# Mutating a nanobody against FtsZ

The target was the cell division protein FtsZ from Enterobacteriaceae, possibly a single domain of it: MFRWPGDIGRHEDEMTNYGTTTLPRTSVVPGMLVKYQGRTYRASANVGKGLYLFTLFERLRTTNDEIEVYLNQHGKPATH

The starting nanobody, numbered sequentially along its chain, was: QVQLVESGGGMVQPGGSLRLSCAASGFTFSSYEMSWVRRAPGKGPEWVSDISPGGDRTYYADSVKGRFTISRDNAKNTLYLQMNSLKPEDTALYYCVKDTPPGKPSPLSWGQGTQVTVSS

Structure prediction before any mutation:
Amino acid sequence: MFRWPGDIGRHEDEMTNYGTTTLPRTSVVPGMLVKYQGRTYRASANVGKGLYLFTLFERLRTTNDEIEVYLNQHGKPATH
Amino acid sequence: QVQLVESGGGMVQPGGSLRLSCAASGFTFSSYEMSWVRRAPGKGPEWVSDISPGGDRTYYADSVKGRFTISRDNAKNTLYLQMNSLKPEDTALYYCVKDTPPGKPSPLSWGQGTQVTVSS
């Protein structure tokens, strides 16, 4: 069965929110959870033409210099 | 209407090779960047590779660099992915995708794709 790590229930209240921080785009690695325009994406490839972000239904590529990422319980970027 | 039809998947042992094809119609293929995206069981979509309209610039996810080669034949409206040194982690449905400008969400349509299964 194919499941997104962040697709559990599709409710923001089902994910523990420990806040966000802003990283340079060059610091984003695959698996990080990214907040973009009020929505949550999972980071994929980060290449010269930009950072790819995915949900089950959408693909987005951003060239923003700074990326907002969710934190885990230890204050480090959350991954899935 | 845009149509993208993937083929060439199959079952293969680790270390094996497969060549995927994507037949494109309904748009001016040579004017667009094209991508391969894959969906593994229990995981979200993962971008694999991208190729410029002219085929002169290629990009790869770190997980496939050195093993996969994207190419295109604009005269045949066809996108390719040569996959060598396949690993169990490459098991997924593979889709070709027409690229869009940055900063704009692009709907993913989960059609048939082509299944790649790598197991011993």
């Amino acid at each position: 069965m194919f499941r997104w790590p962040g697709d559990i229930g599709r409710h923001e209240d089902e994910m523990t929110n420990y806040g966000t921080t802003t990283l340079p785009r060059t610091s984003v690695v695959p698996g990080m959870l990214v907040k973009y325009q009020g929505r949550t994406y999972r980071a994929s490839a980060n290449v010269g033409k930009g950072l790819y972000l995915f949900t089950l239904f959408e693909r987005l590529r951003t060239t923003n210099d700074e990326i907002e990422v969710y934190l885990n319980q230890h204050g480090k970027p959350a991954t899935h | 209407q845009v149509q993208l039809v993937e083929s060439g998947g199959g079952m293969v042992q680790p270390g094996g090779s497969l060549r995927l094809s994507c037949a494109a119609s309904g748009f001016t293929f040579s004017s667009y960047e094209m991508s391969w995206v894959r969906r593994a069981p229990g995981k979200g979509p993962e971008w694999v590779s991208d190729i410029s309209p002219g085929g002169d610039r290629t990009y790869y996810a770190d997980s496939v660099k050195g093993r996969f080669t994207i190419s295109r034949d604009n005269a045949k409206n066809t996108l390719y992915l040569q996959m060598n040194s396949l690993k169990p982690e490459d098991t997924a449905l593979y889709y070709c995708v027409k690229d869009t400008p940055p900063g704009k969400p692009s709907p993913l349509s989960w059609g048939q794709g082509t299944q790649v299964t790598v197991s011993s």

All structures and binding effects described here were predicted by computer, and none was measured in a laboratory.

1. T100Y, in CDR3, left predicted affinity about the same. The binder's Thr100 had made a backbone hydrogen bond to target Arg61, whereas tyrosine only grazed that residue. The larger ring appeared to offer no advantage, and the starting design remained the parent sequence.

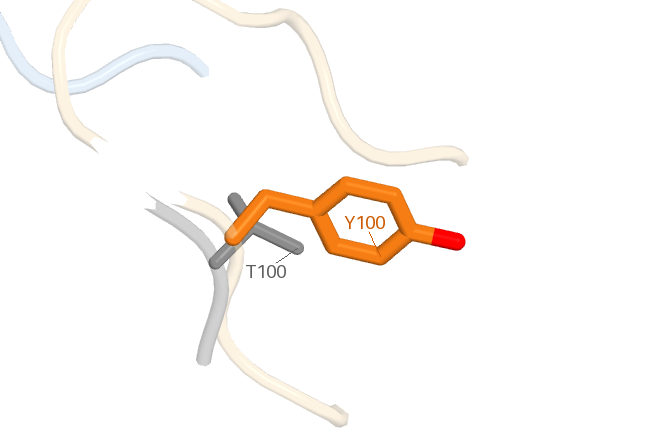
T100Y is shown with the old side chain in gray and the new in orange; target residues, blue in close-ups, are too distant to appear here. In every panel, a dashed line is a polar contact in that particular model; a bond that most other predictions lack is treated as absent in the text.

2. D99W ranked lower and was discarded. Asp99 in CDR3 had formed salt bridges with target Lys49, Arg59 and Arg61, and the variant could not be placed reliably on the target. A bulky, neutral ring was probably a poor substitute for a carboxylate amid these positive charges.

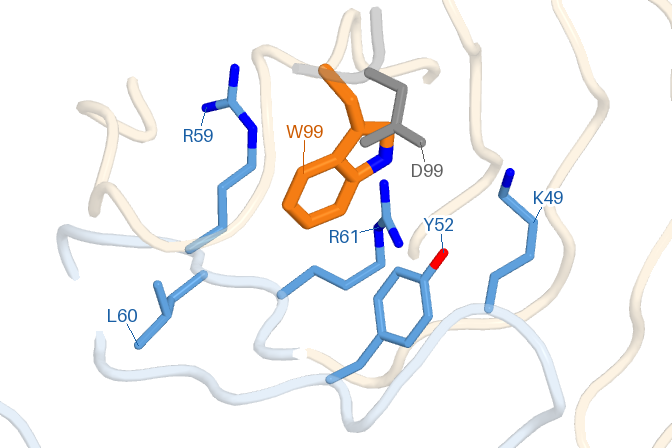
D99W is shown with target Lys49, Tyr52, Arg59 and Arg61.

3. With S106T+L108R, predicted affinity fell sharply. In the parent's CDR3, Ser106 paired its backbone with target Arg59, while Leu108 paired with target Phe57 and packed against Phe54, Phe57, Glu58 and Arg59. The variant had no dependable binding mode. Putting a charge against the aromatic rings was the likelier problem, although the mutations were not tested separately.

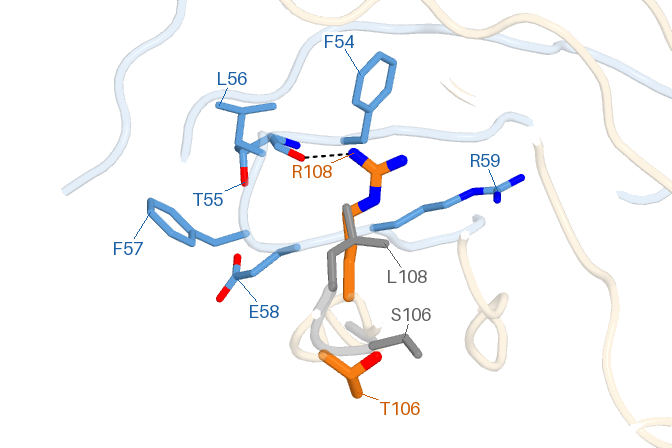
S106T+L108R is shown beside the target stretch from Phe54 to Arg59.

4. P102I was predicted to be harmless but was not kept. Isoleucine rested against target Arg61, as the CDR3 proline had. Nearby, binder Asp99 lost its salt bridges to target Lys49 and Arg61 but gained a backbone hydrogen bond to Arg59, and binder Thr100 gained contacts with target Tyr52 and Arg59. These changes may have balanced out.

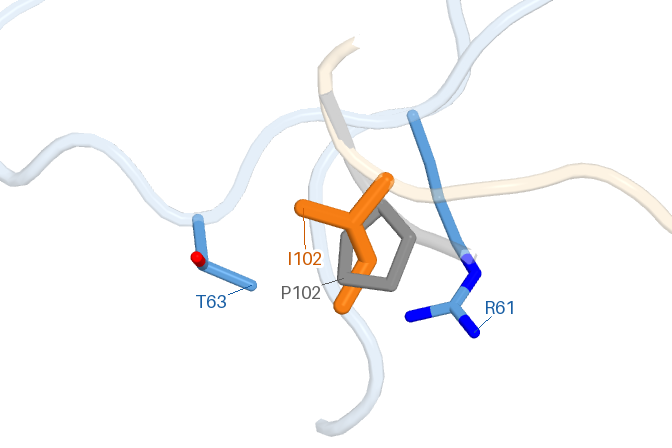
P102I is shown with target Arg61 and Thr63.

5. P105A+S106H ranked level with the parent sequence, which stayed in place. Binder Ala105 kept proline's contact with target Glu58 but lost Leu60, and binder Gly103 gained a backbone hydrogen bond to target Tyr36. His106 preserved the pairing with target Arg59, illustrating how a bond between backbones can survive a change of side chain.

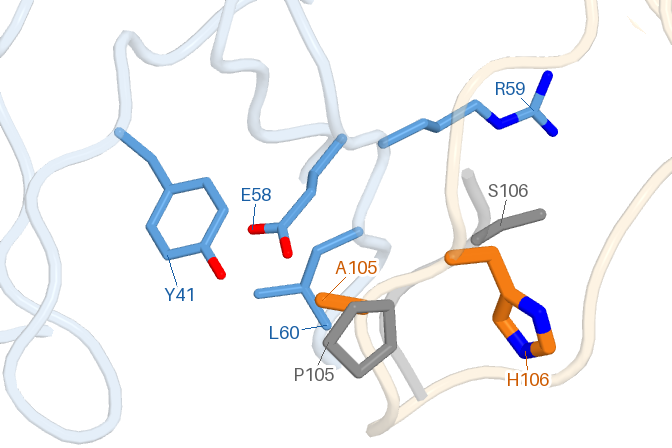
P105A+S106H is shown with target Tyr41, Glu58, Arg59 and Leu60.

6. P105H lowered predicted affinity. The binder's proline had nestled against target Glu58 and Leu60, while the histidine variant's placement was uncertain. A larger, more polar ring may have fitted this surface poorly.

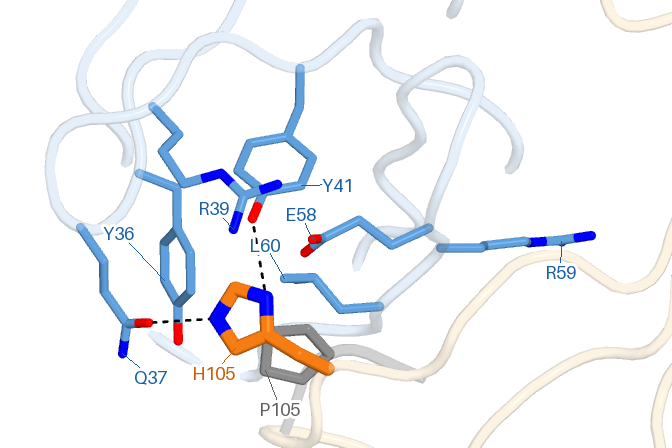
P105H is shown among target residues including Tyr36, Tyr41, Glu58 and Leu60.

7. E33D+D99Q+P102T ranked far lower. In the parent sequence, Glu33 of CDR1 formed a salt bridge with target Lys49, Asp99 engaged the target's basic cluster, and Pro102 lay against target Arg61. No convincing complex emerged for the variant. Shortening one acid and neutralizing another plausibly weakened the charge pairing, but no single mutation could be blamed.

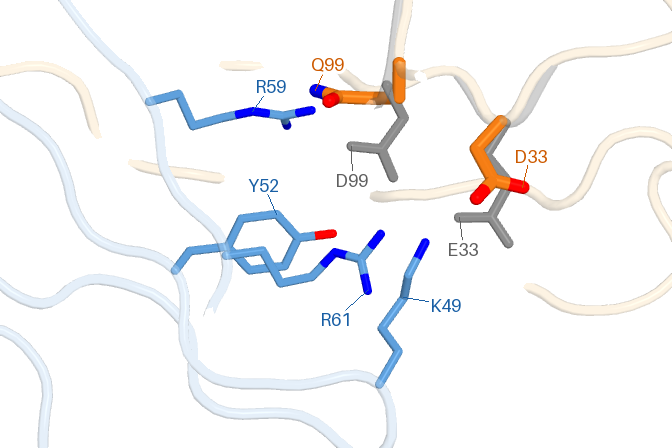
E33D and D99Q are overlaid on the parent pose, with target Lys49, Tyr52, Arg59 and Arg61.

8. Y59L+G103D raised predicted affinity and became the parent sequence. In CDR2, Leu59 packed against target Lys49 as tyrosine had. In CDR3, Asp103 retained glycine's backbone pairing with target Arg61, added hydrogen bonds to target Tyr36, Thr62 and Thr63, including the Thr63 backbone, and packed against Thr62. A carboxylate suits such hydroxyl and amide donors, making this network a plausible source of the gain, though the mutations arrived together.

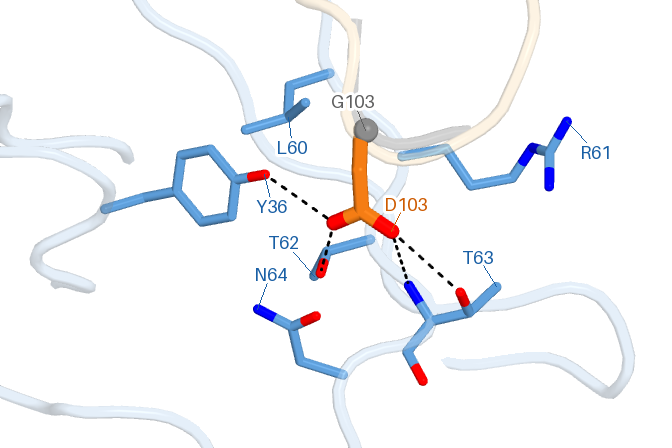
G103D is shown with target Tyr36 and the stretch from Leu60 to Asn64.

9. After P102V+D103G, predicted affinity was essentially unchanged, and the parent sequence was retained. Binder Gly103 lost the side-chain network but kept the backbone pairing, while Val102 packed against target Thr63, which proline had only brushed. Binder Asp99 traded its salt bridges for a backbone hydrogen bond to target Arg59, and Thr100 gained contacts with target Tyr52 and Arg59. The new contacts may have compensated; an acid at position 103 was evidently dispensable in this setting.

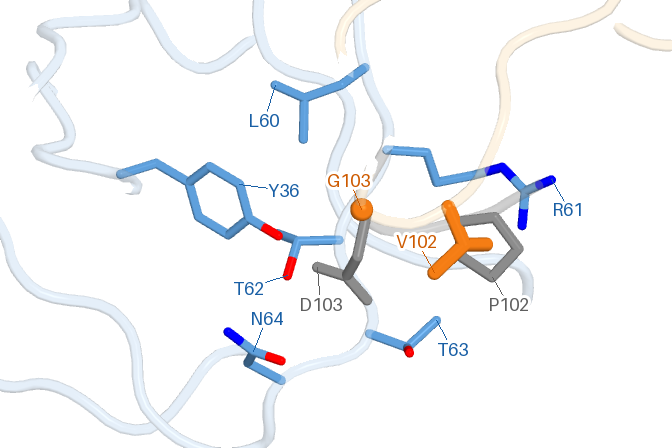
P102V+D103G is shown with target Tyr36, Arg61, Thr62 and Thr63.

10. D103S+S106P was predicted to be very harmful. Binder Asp103 had bonded to the target's hydroxyl-rich patch and Ser106 to the backbone of target Arg59, but the variant found no reliable position. Proline lacks an amide hydrogen and could have broken that backbone pairing, while serine may have been too short to replace aspartate.

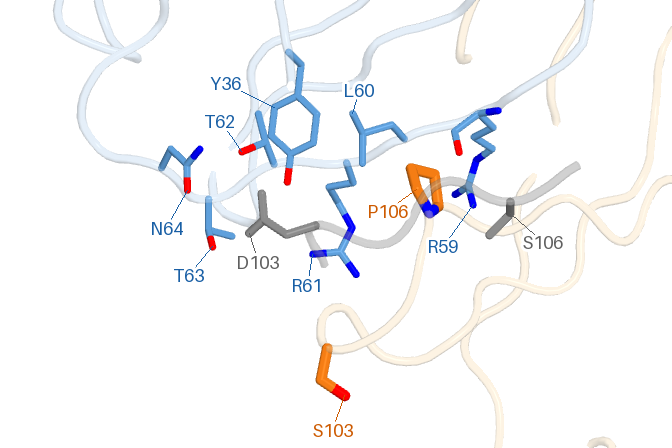
D103S+S106P is overlaid on the parent pose, with target Tyr36 and Arg59 through Asn64.

11. P105G ranked lower. The binder's proline had packed against target Leu60, whereas glycine only skimmed Glu58, Arg59 and Leu60. Binder Asp103 also lost its hydrogen bonds to target Thr63. Removing the side chain probably cost packing and loosened the neighboring loop.

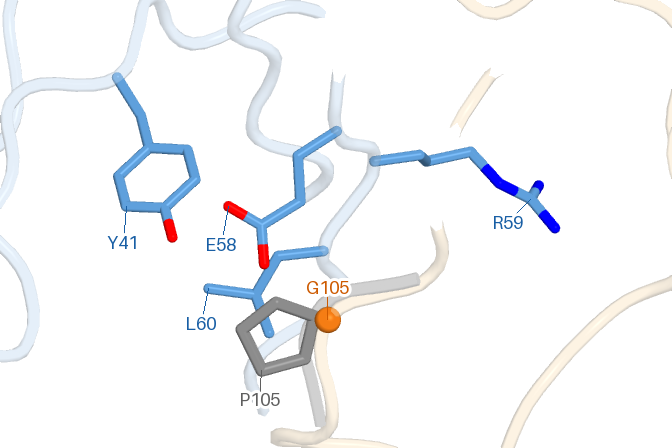
P105G is shown with target Tyr41, Glu58, Arg59 and Leu60.

12. Predicted affinity dropped steeply with D103T+S106N. The modelled complex was too uncertain to show what became of the binder's Asp103 network or the Ser106 pairing with target Arg59. Neutral, branched threonine may have fitted poorly at position 103, but asparagine at 106 could also have contributed.

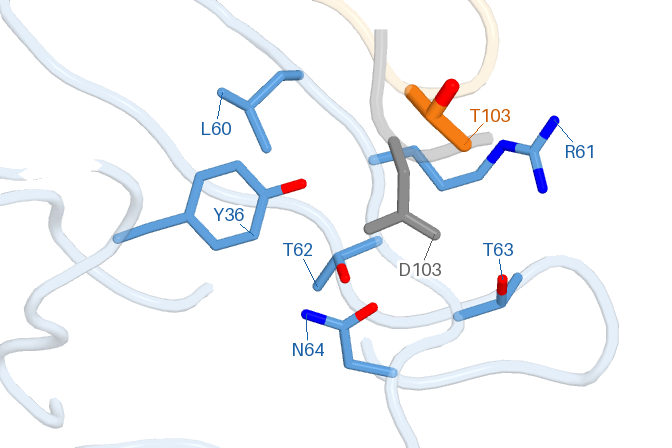
D103T is shown with target Tyr36, Arg61, Thr62 and Thr63.

13. S35K+D50L ranked far below the parent sequence. Ser35 in CDR1 had lightly touched target Tyr52 and Arg59, while Asp50 in CDR2 made a salt bridge with target Lys49 and a hydrogen bond to Tyr52. The variant gave no trustworthy arrangement. Adding a positive charge and removing a negative one probably worked against this basic surface.

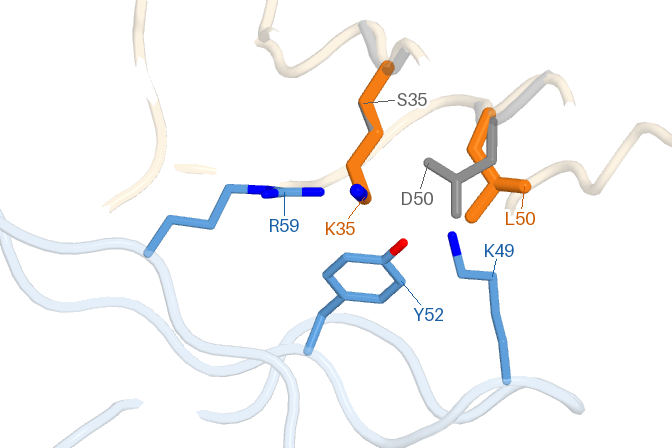
S35K+D50L is overlaid on the parent pose, with target Lys49, Tyr52 and Arg59.

14. D99R+L108N caused a large fall in predicted affinity. Binder Asp99 had faced target Lys49, Arg59 and Arg61, and Leu108 had covered target Phe54 and Phe57; the new side chains could not be placed with confidence. Charge repulsion at position 99 and lost hydrophobic packing at 108 were both plausible causes.

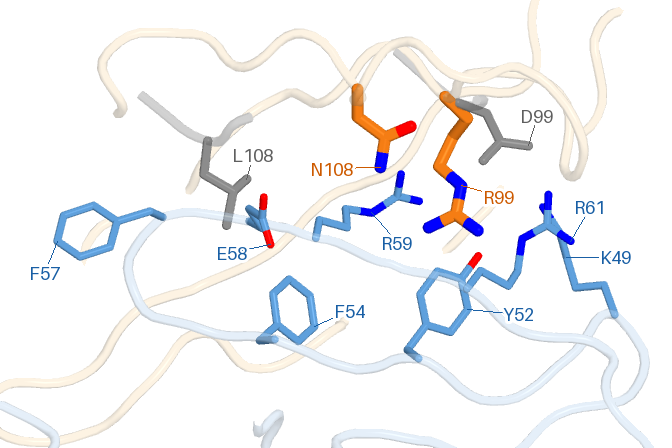
D99R+L108N is overlaid on the parent pose, with target Lys49, Phe54, Phe57, Arg59 and Arg61.

15. D103E+S106T ranked higher and was carried forward. Binder Glu103 reproduced aspartate's contacts with target Tyr36, Arg61, Thr62 and Thr63. Thr106 kept the backbone pairing with target Arg59 and now also packed against it. Either threonine's extra methyl group or glutamate's longer reach may have helped. The tolerance of Thr106 here also pointed to L108R as the problem in variant 3.

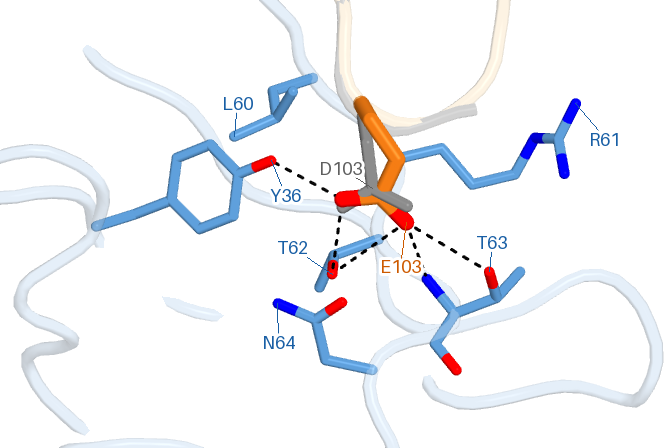
D103E is shown with target Tyr36 and Leu60 through Asn64.

16. D50S+T100R was predicted to be strongly harmful. Binder Asp50 had engaged target Lys49 and Tyr52, and in this parent Thr100 packed against target Tyr52, Arg59 and Leu60 and hydrogen-bonded to Arg59 and Arg61. The variant's binding mode was unresolved. As in variant 13, losing an acid while adding a base probably clashed with the target's positive charge.

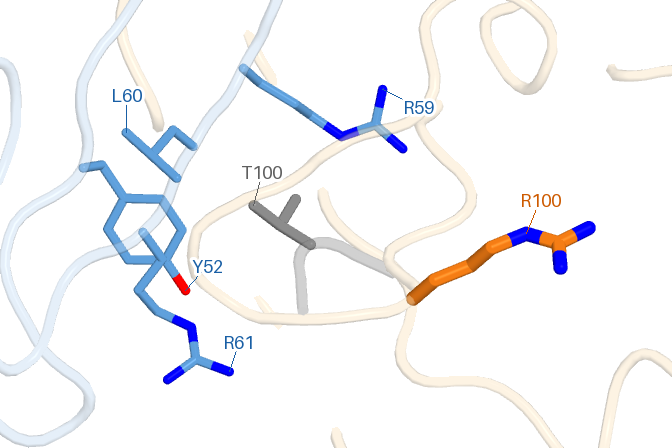
T100R is overlaid on the parent pose, with target Tyr52, Arg59, Leu60 and Arg61.

17. With K104Q+P105V+L108I, predicted affinity rose, and all three mutations entered the parent sequence. Binder Gln104, like lysine, made only glancing contact with target Arg59 and Leu60. Val105 packed against target Glu58 where proline had met Leu60, and Ile108 kept leucine's contacts. These small shifts did not clearly explain the gain, though less positive charge or a closer nonpolar fit could have contributed.

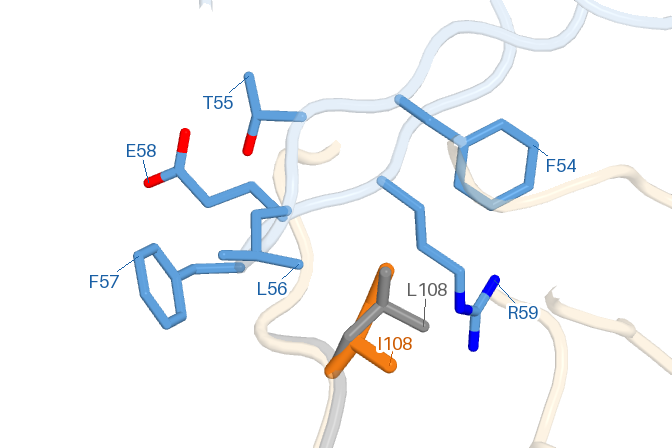
L108I is shown beside target Phe54 through Arg59.

18. The reversion L59Y made no appreciable difference to the ranking, so leucine stayed. Both binder side chains packed against target Lys49. Their equivalence here suggested that G103D had supplied the gain in variant 8, although the surrounding sequence had since changed.

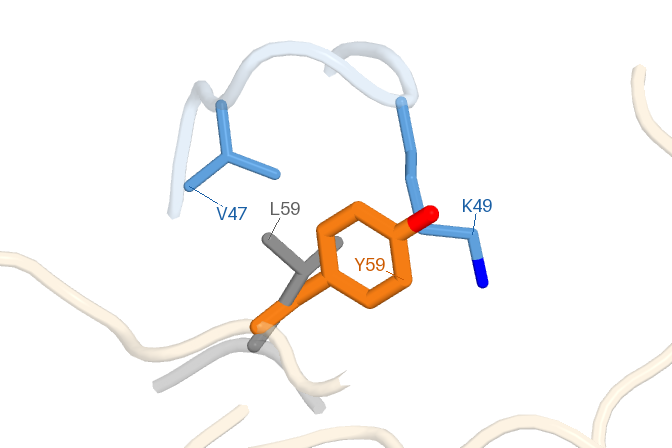
L59Y is shown with target Val47 and Lys49.

19. T100E was predicted to be helpful and was adopted. Binder Glu100 kept threonine's backbone hydrogen bond to target Arg61, and binder Asp50 gained packing against target Lys49. No new salt bridge appeared, so the benefit may have come from general attraction to the nearby basic residues.

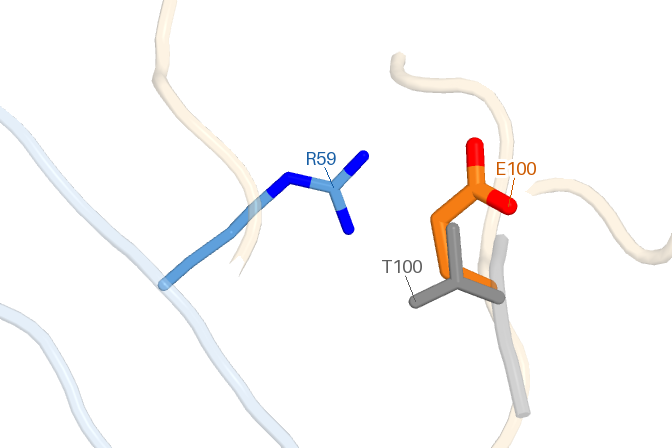
T100E is shown with target Arg59.

The best design overall carried Y59L+T100E+G103E+K104Q+P105V+S106T+L108I, ranked far above the start and had a confidently predicted interface: QVQLVESGGGMVQPGGSLRLSCAASGFTFSSYEMSWVRRAPGKGPEWVSDISPGGDRTLYADSVKGRFTISRDNAKNTLYLQMNSLKPEDTALYYCVKDEPPEQVTPISWGQGTQVTVSS

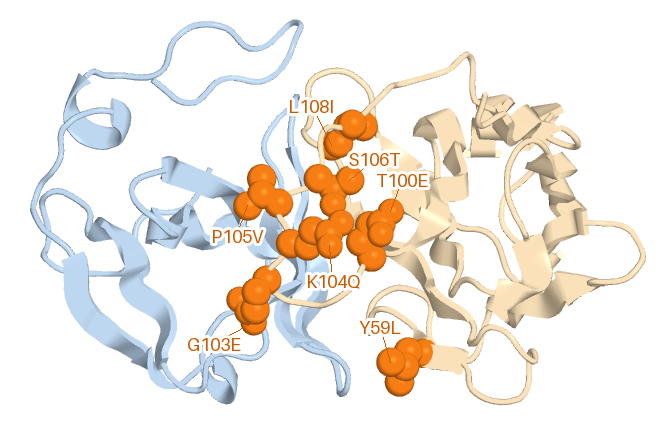
The final complex is shown with the target in pale blue, the binder in pale orange and the side chains that differ from the start as orange spheres.

Against this target, the predictions favored an acidic binder surface facing target Lys49, Arg59 and Arg61. Binder Glu33, Asp50 and Asp99 supplied the salt bridges, and Glu100 added nearby negative charge. An acid at binder position 103 suited target Tyr36, Thr62 and Thr63, although glycine was tolerated alongside Val102.

They also favored a CDR3 whose backbone paired with the target's, through binder positions 103, 106 and 108 opposite target Arg61, Arg59 and Phe57. The preferred side chains were a compact nonpolar one at 105, threonine or serine at 106, and isoleucine or leucine at 108 against the target's phenylalanines. Binder positions 59 and 102 accepted the hydrophobic alternatives tried. Framework residues Val37, Pro45 and Trp47 packed around target Phe54, and Trp110 bonded to the backbone of target Leu56, but none of these was varied.

The predictions argued against glycine or histidine at binder position 105 and against replacing Asp99. On the evidence of combined mutations, they also disfavored removing Asp50, adding positive charge near the target's basic cluster, placing proline at 106, and putting a polar or charged side chain at 108.